# Side-chain replacements in an antibody Fv against a putative iron-sulfur binding protein

The surface that this antibody fragment covers on its target, a putative iron-sulfur binding protein from Chloroflexota, is assembled from helices and their neighbouring loops. Aromatic and aliphatic side chains lie there alongside acidic ones.

Target sequence: MNDSLLPQIDSGRCTGCERCIEICPTQALAQIHGKAMLLYPDRCIYCTFCEDICPADAIALPFLIVFAGCQRPEDKVGKF

Starting Fv: VH: QVQLQESGPGLVKPSETLSLTCTVSGSSISRNVWHWVRQPPGKGLEGLGVIYLIGRTYYNSALMSRVTISKDNSKSQVSLKMSSLTAADTAVYYCARNSRGPRIDVWGQGTTVTVSS VL: DIQMTQSPSSLSASLGDRVTISCSASQGYKYGFNWYQQKPDGTVKLLIYYASTLHSGVPSRFSGSGSGTDYTLTISSLQPEDIATYYCQQMSYDSSTFGGGTKLEIK

Backbone model:
């Protein structure tokens, strides 16, 4: 799995408020050990709502280069 | 400076397919979400659809059988195709950038499409 | 489906007036509730997102409020450049509904 293509969550900044989990339309995020985690990354549609709603700025979408045909991240990456 | 410019045929005949192109400068196609919105004469704004970063699309349910949104990162373009046109599709068509969350923060100037025999 | 009722449909006010435009929705928003300004030449600009957050570069005389099903856009002191049609919008990740618009004119 190439983690650089996934939304990144800074656990140090995360306050555990669960707003990002509640807003995620595909339920790709979950609370693990009191912090948000991208538990099901293949569900993510990269809608940016979780990044925008986080009051602690703990979530970022770090990868902005898209291969032709929009083939990633789910098609060639293993399942969790 | 982010600029969006819609271009298309202006006048099209009923039953034909509309093809519109939104050319984007000053912003990355791959880093943003993109919307198409139209406005019939004397009426309000109507959302047509959205394309997300990875190419996932959602469409207005009343129009989804006739509408396709696509993007081409190498040409810095977002495109709209709408088939089976009728006079009811006469409108100004806008493309718009959705930078983050709900923020549809940059709009094109709009292009007028008239559907007439 | 979201129903959006925007009122009034048109409004005439004097320079310096406090202007309030209302939008009523059939249900509260989860993802976004926005206000837009459309100038007579067709130019559209975002004013407010998340019901009350002022977009960057928007004059502070604009404000938004509301929760649940009832929302307002307020212009605290009307200026000549505020001649426009104003739209509310409720959006989701997969849908968007605009209000019918309010045409604002200056006496």
């Amino acid at each position: 799995m190439n983690d650089s293509l996934l939304p990144q969550i800074d656990s140090g900044r995360c306050t555990g408020c669960e707003r990002c989990i509640e807003i995620c339309p595909t339920q790709a995020l979950a609370q693990i050990h009191g912090k948000a985690m991208l538990l099901y990354p293949d569900r993510c549609i990269y809608c940016t709502f979780c990044e925008d709603i986080c009051p602690a700025d703990a979530i970022a979408l770090p990868f902005l280069i898209v291969f032709a045909g929009c083939q990633r991240p789910e098609d060639k990456v293993g399942k969790f | 400076q982010v600029q969006l410019q819609e271009s298309g045929p202006g006048l099209v005949k009923p039953s034909e397919t509309l093809s519109l192109t939104c050319t984007v400068s000053g912003s990355s196609i791959s880093r943003n979400v993109w919307h198409w919105v139209r406005q019939p004469p004397g009426k309000g704004l109507e959302g047509l659809g959205v394309i997300y970063l990875i190419g996932r699309t959602y469409y207005n349910s009343a129009l989804m059988s006739r509408v396709t949104i696509s993007k081409d990162n190498s040409k810095s373009q977002v495109s709209l195709k709408m088939s089976s046109l009728t006079a009811a599709d006469t409108a100004v068509y806008y493309c718009a950038r959705n930078s983050r969350g709900p923020r549809i923060d940059v709009w094109g100037q709009g292009t007028t499409v008239t559907v007439s025999s | 489906d979201i129903q959006m009722t925007q009122s009034p449909s048109s409004l005439s006010a004097s320079l310096g007036d406090r202007v309030t435009i209302s939008c009523s929705a059939s249900q509260g928003y989860k993802y976004g509730f926005n206000w837009y300004q459309q100038k007579p030449d067709g130019t559209v600009k975002l004013l407010i997102y998340y019901a009350s957050t002022l977009h960057s570069g928007v004059p502070s005389r604009f404000s938004g409020s509301g929760s649940g099903t009832d929302y307002t856009l307020t212009i605290s002191s009307l200026q000549p450049e505020d001649i426009a049609t104003y739209y509310c919008q409720q959006m989701s990740y997969d849908s968007s509904t605009f209000g019918g618009g309010t045409k604002l004119e200056i006496k």

Binder residues carry the prefix HC or LC, for heavy or light chain, and unprefixed residues belong to the target. Numbering is sequential along each chain and follows no antibody scheme. All structures here are computed, and every verdict on binding is a prediction drawn from the modelled interface, with nothing measured.

In the starting model, CDR-H3 meets Thr48, Phe49, Glu51 and Asp52, while CDR-H2 lies along the loop from Ile45 to Cys47 and CDR-H1 reaches Phe63 and Leu64. The light chain covers Glu22, Ile23 and Pro25 and shares Phe49 and Asp52 with the heavy chain. Each design is made from, and compared with, the best design so far.

## 1. HC V33N and LC M91F

If HC V33N and LC M91F are made together, the Fv is predicted to bind worse. Beforehand, HC Val33 in CDR-H1 has no consistent contact with the target, and LC Met91 in CDR-L3 only grazes Phe49. The variant cannot be placed reliably, so contacts do not explain the loss, and neither replacement can be blamed alone. Both are set aside.

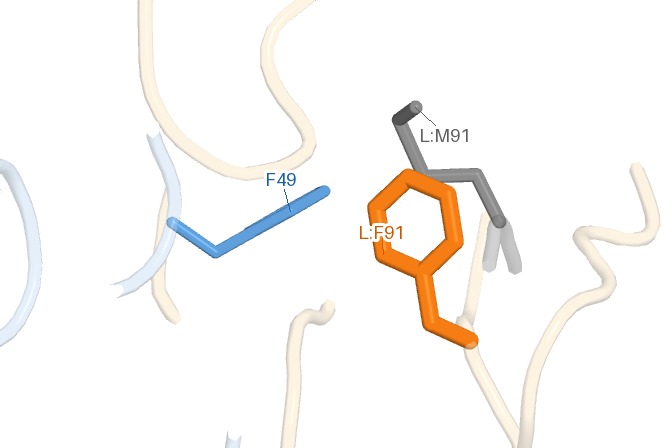
LC M91F beside Phe49, overlaid on the earlier pose, with the old side chain gray, the new one orange and the target blue. Dashes in these pictures mark polar contacts in a single prediction; some don't hold up in repeat predictions, and the text doesn't count them.

## 2. HC G101K

Computed against the starting design, HC G101K is negative for binding. HC Gly101 in CDR-H3 hydrogen-bonds to Thr48 through its backbone, whereas the lysine variant yields no dependable pose. Glycine permits close approach and unusual backbone angles, so a long side chain may crowd or reshape the loop. Glycine stays.

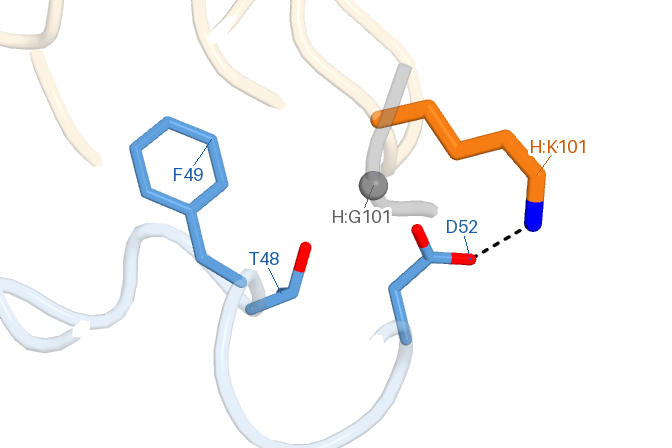
HC G101K with Thr48, Phe49 and Asp52 of the target.

## 3. LC K30H

Per the model, LC K30H probably lowers affinity. LC Lys30 in CDR-L1 hydrogen-bonds to the backbone of Glu22 and rests against Ile23. The shorter, stiffer histidine may be unable to do both, although its placement is too uncertain to confirm this. The starting design is retained.

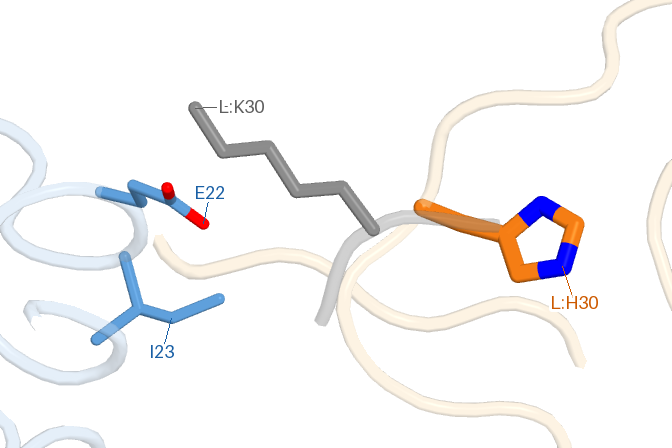
LC K30H near Glu22 and Ile23, overlaid on the earlier pose.

## 4. HC R100L

The predicted outcome of HC R100L is a greatly destabilized complex. HC Arg100 in CDR-H3 lies against Glu51 and Asp52 and forms a salt bridge with the latter. No trustworthy pose emerges for leucine, but losing both reach and positive charge beside these carboxylates is a plausible cause. Arginine is kept.

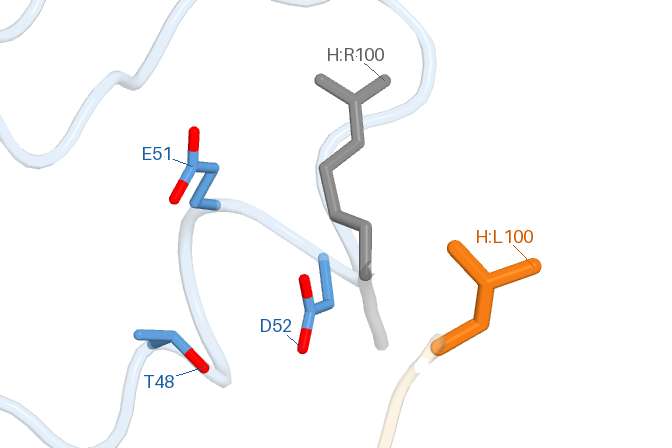
HC R100L with Thr48, Glu51 and Asp52.

## 5. HC R56H

HC R56H is expected to leave the Fv better able to bind. In CDR-H2, HC Arg56 scarcely reaches Ile45, whereas histidine settles against it, perhaps because a compact ring suits a branched hydrocarbon better than a long, charged chain does. The neighbours adjust too: HC Tyr52 gains contact with Ile45 as HC Ile54 loses it, and HC Leu53 picks up Thr48 and Leu61. The replacement is carried forward.

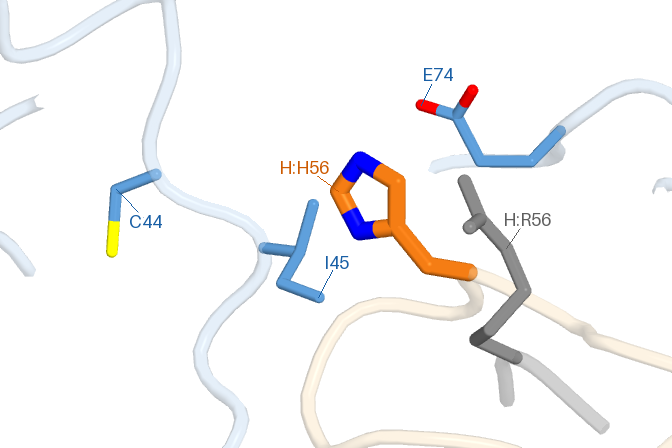
HC R56H with Cys44, Ile45 and Glu74.

## 6. HC R31L and LC M91F

According to the structural model, HC R31L with LC M91F increases binding. HC Leu31 in CDR-H1 keeps the contact that arginine makes with Phe63, now without a charge, and LC Phe91 sits against Phe49, which methionine only brushes. The pose shifts: HC Leu53 trades Thr48 for Phe63, LC Tyr31 gains Pro25, LC Tyr50 gains Ile53, and HC His35 and HC Val50 leave Phe80.

A better nonpolar match to Phe49 and Phe63 may explain the gain, though the credit cannot be divided. Since LC M91F is accommodated here, HC V33N becomes the likelier liability in design 1. HC R31L and LC M91F are both carried forward.

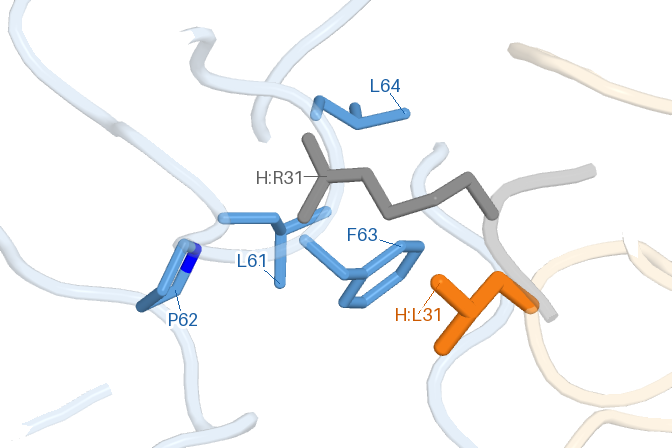
HC R31L beside the target segment from Leu61 to Leu64.

## 7. LC Y31L

If LC Y31L is made, the Fv is expected to bind worse. The ring of LC Tyr31 in CDR-L1 spans Ile23, Pro25 and Phe49, but leucine holds only Ile23, and LC Tyr93 also loses Phe49. New contacts from HC Pro102 and LC Tyr50 to Ile23 apparently do not compensate, suggesting that this patch needs breadth as well as hydrophobicity. Tyrosine remains.

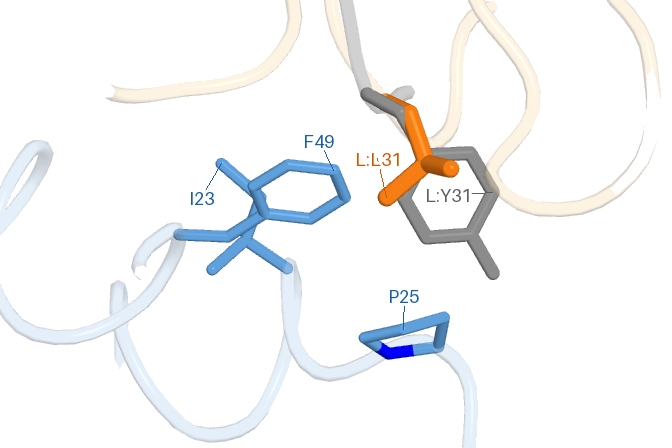
LC Y31L with Ile23, Pro25 and Phe49.

## 8. HC R100H

Against the best design so far, the computed effect of HC R100H on binding is negative. HC Arg100 here forms salt bridges with Glu51 and Asp52. Histidine instead hydrogen-bonds to Glu51 and touches Thr48, Asp52 and Leu64. As the pose moves, CDR-L1 regains hydrogen bonds to the backbones of Glu22 and Ile23, while the light chain loses contacts at Pro25, Phe49 and Ile53. Like leucine, histidine probably lacks the necessary length or charge, and it is not adopted.

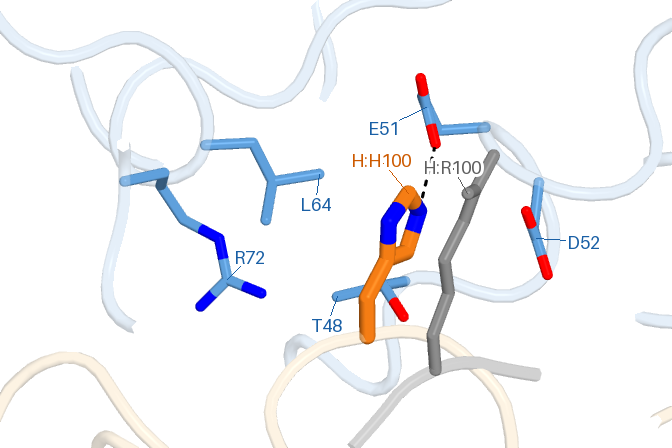
HC R100H among Thr48, Glu51, Asp52, Leu64 and Arg72.

## 9. LC Y31H and LC Y93W

Per the model, LC Y31H with LC Y93W probably lowers affinity sharply. LC His31 keeps Ile23 and Phe49 and adds a hydrogen bond to the Ile23 backbone, but gives up Pro25. In CDR-L3, LC Trp93 keeps Pro25 while exchanging Phe49 for Ile45. The tyrosines' joint coverage of Pro25 and Phe49 may be what is missed, although neither replacement is isolated. Both are dropped.

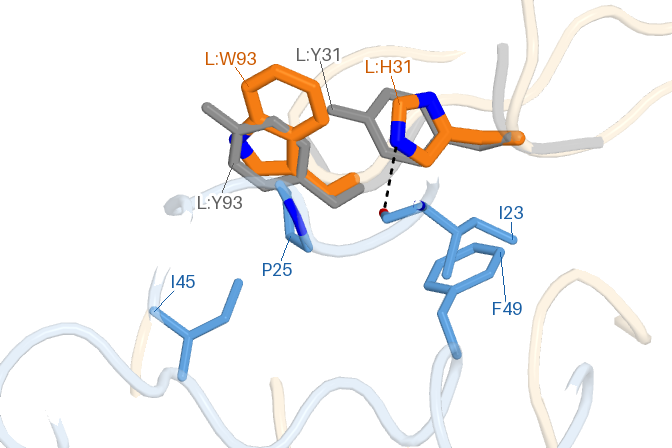
LC Y31H and LC Y93W with Ile23, Pro25, Ile45 and Phe49, the earlier binder overlaid on the new pose.

## 10. HC R103K and LC Y50E

The modelled outcome of HC R103K with LC Y50E is a severely destabilized complex. The original residues converge on Asp52: HC Arg103 in CDR-H3 forms a salt bridge with it, and LC Tyr50 in CDR-L2 hydrogen-bonds to it while lying against it and Ile53. The variant has no reliable pose. Glutamate could well repel Asp52, but its effect cannot be separated here from that of lysine. Neither is kept.

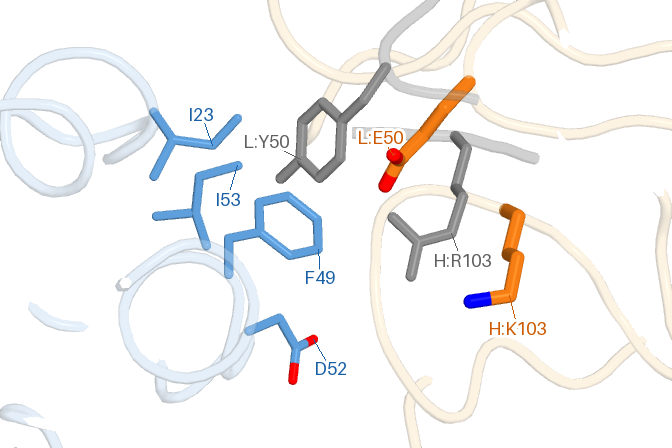
LC Y50E and HC R103K with Ile23, Phe49, Asp52 and Ile53.

## 11. HC L53Y and HC R103K

The combination of HC L53Y and HC R103K is predicted to leave the Fv far less able to bind. HC Tyr53 in CDR-H2 preserves leucine's contacts with Tyr46 and Phe63 and adds Thr48, while HC Lys103 still pairs with Asp52. These contacts do not account for the loss, though crowding by the ring or poorer salt-bridge geometry might. The best design so far is unchanged.

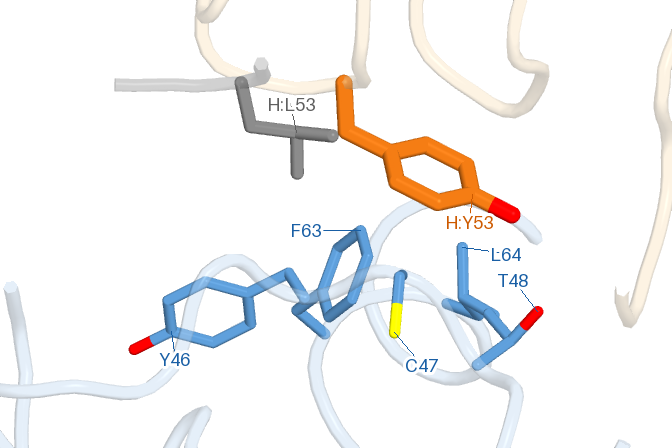
HC L53Y with Tyr46, Cys47, Thr48, Phe63 and Leu64.

## 12. HC I54L

According to the structural model, HC I54L increases binding. HC Ile54 in CDR-H2 touches only Tyr46 at this stage, whereas leucine also reaches Met1 and Ile45. Because the residues are isomers, shape is the likely explanation: moving the branch one carbon outward may spread the methyl groups over more of this nonpolar surface. The replacement is carried forward.

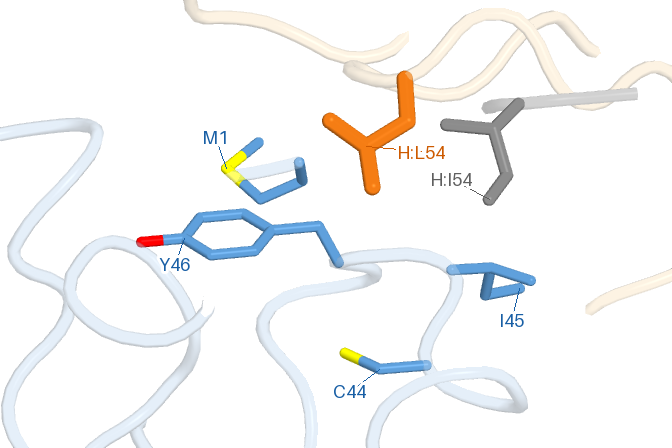
HC I54L with Met1, Cys44, Ile45 and Tyr46.

## 13. HC L54W

If HC L54W is made, predicted binding is much worse. Tryptophan retains Met1 and Tyr46 but meets Leu6 in place of Ile45. The rigid indole may be too large to nestle against the loop as leucine does, so leucine stays.

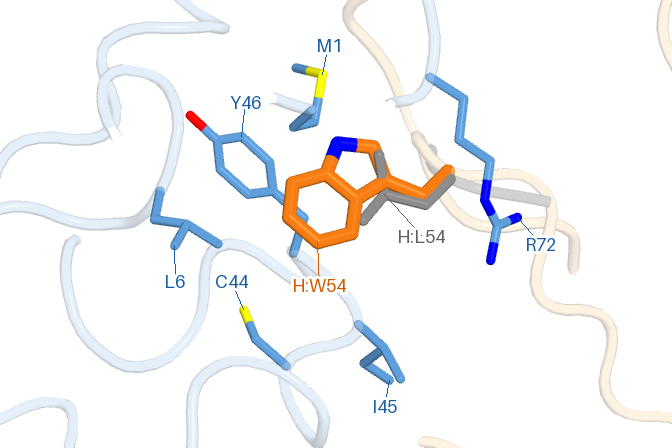
HC L54W with Met1, Leu6, Ile45 and Tyr46 among the surrounding target residues.

## 14. HC L54A

Computed against the best design so far, HC L54A is strongly negative for binding. Alanine keeps Tyr46 but loses Met1 and Ile45. The pose also shifts, so that HC Leu31 leaves Leu64, and HC Arg100 exchanges Thr48 and Leu64 for a salt bridge with Asp52. A methyl group seems too small to fill the site, and the restored ion pair does not make up the difference. Leucine is again retained.

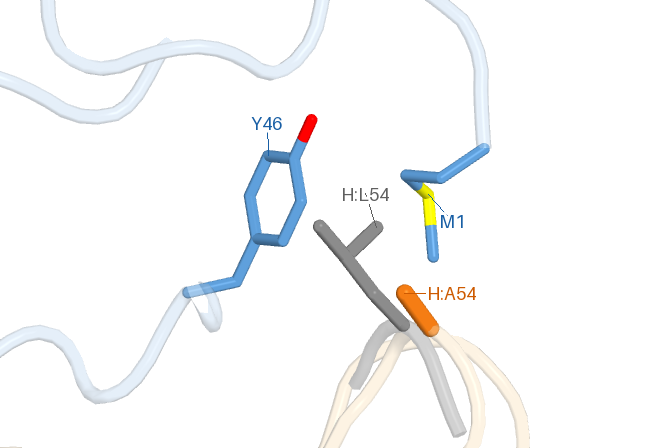
HC L54A with Met1 and Tyr46, the earlier binder overlaid on the new pose.

## 15. HC R103K

Per the model, HC R103K alone probably lowers affinity. Both side chains form a salt bridge with Asp52, so the contacts leave the difference unexplained, although arginine's flat guanidinium may engage a carboxylate better. The larger losses in designs 10 and 11 suggest that LC Y50E and HC L53Y add costs of their own, with the caveat that those designs lack HC I54L. Arginine is kept.

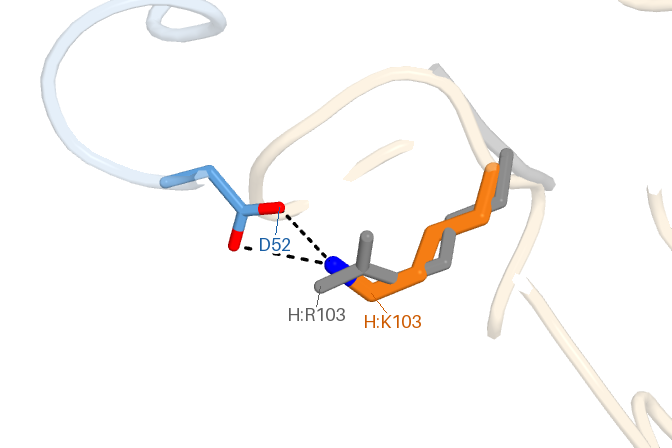
HC R103K beside Asp52.

## What the target favors

Design 12 is the best overall. It carries HC R31L, HC I54L, HC R56H and LC M91F, has a confidently modelled interface, and is predicted to bind far better than the starting Fv.

Final Fv: VH: QVQLQESGPGLVKPSETLSLTCTVSGSSISLNVWHWVRQPPGKGLEGLGVIYLLGHTYYNSALMSRVTISKDNSKSQVSLKMSSLTAADTAVYYCARNSRGPRIDVWGQGTTVTVSS VL: DIQMTQSPSSLSASLGDRVTISCSASQGYKYGFNWYQQKPDGTVKLLIYYASTLHSGVPSRFSGSGSGTDYTLTISSLQPEDIATYYCQQFSYDSSTFGGGTKLEIK

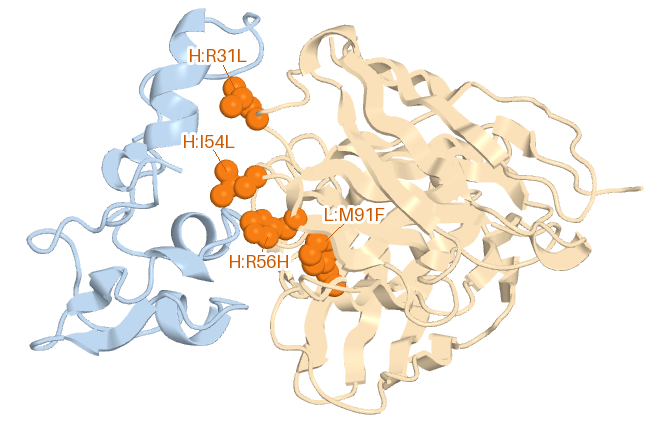
The whole final complex, with the target pale blue, the binder pale orange and the side chains that differ from the start as orange spheres.

The predictions favor closely fitted, largely nonpolar side chains along Ile45 and Tyr46: leucine at HC 53 and HC 54, supported by HC Tyr52 and HC His56. Over Ile23, Pro25 and Phe49 they favor the broad rings of LC Tyr31 and LC Tyr93. LC Phe91 against Phe49 and HC Leu31 against Phe63, Leu64, Phe67 and Ala68 are favored as a pair.

Asp52 is best served in the models by HC Arg103 and LC Tyr50, and Thr48 by the backbone of HC Gly101. Lysine is preferred to histidine at LC 30. Arginine is preferred at HC 100, where it finally lies along Thr48, Leu61 and Leu64, so its length may matter as much as its charge. The predictions disfavor replacing either CDR-H3 arginine, putting a long side chain at HC 101, going much larger or smaller than leucine at HC 54 and, less certainly, enlarging HC 53 or placing an acid opposite Asp52.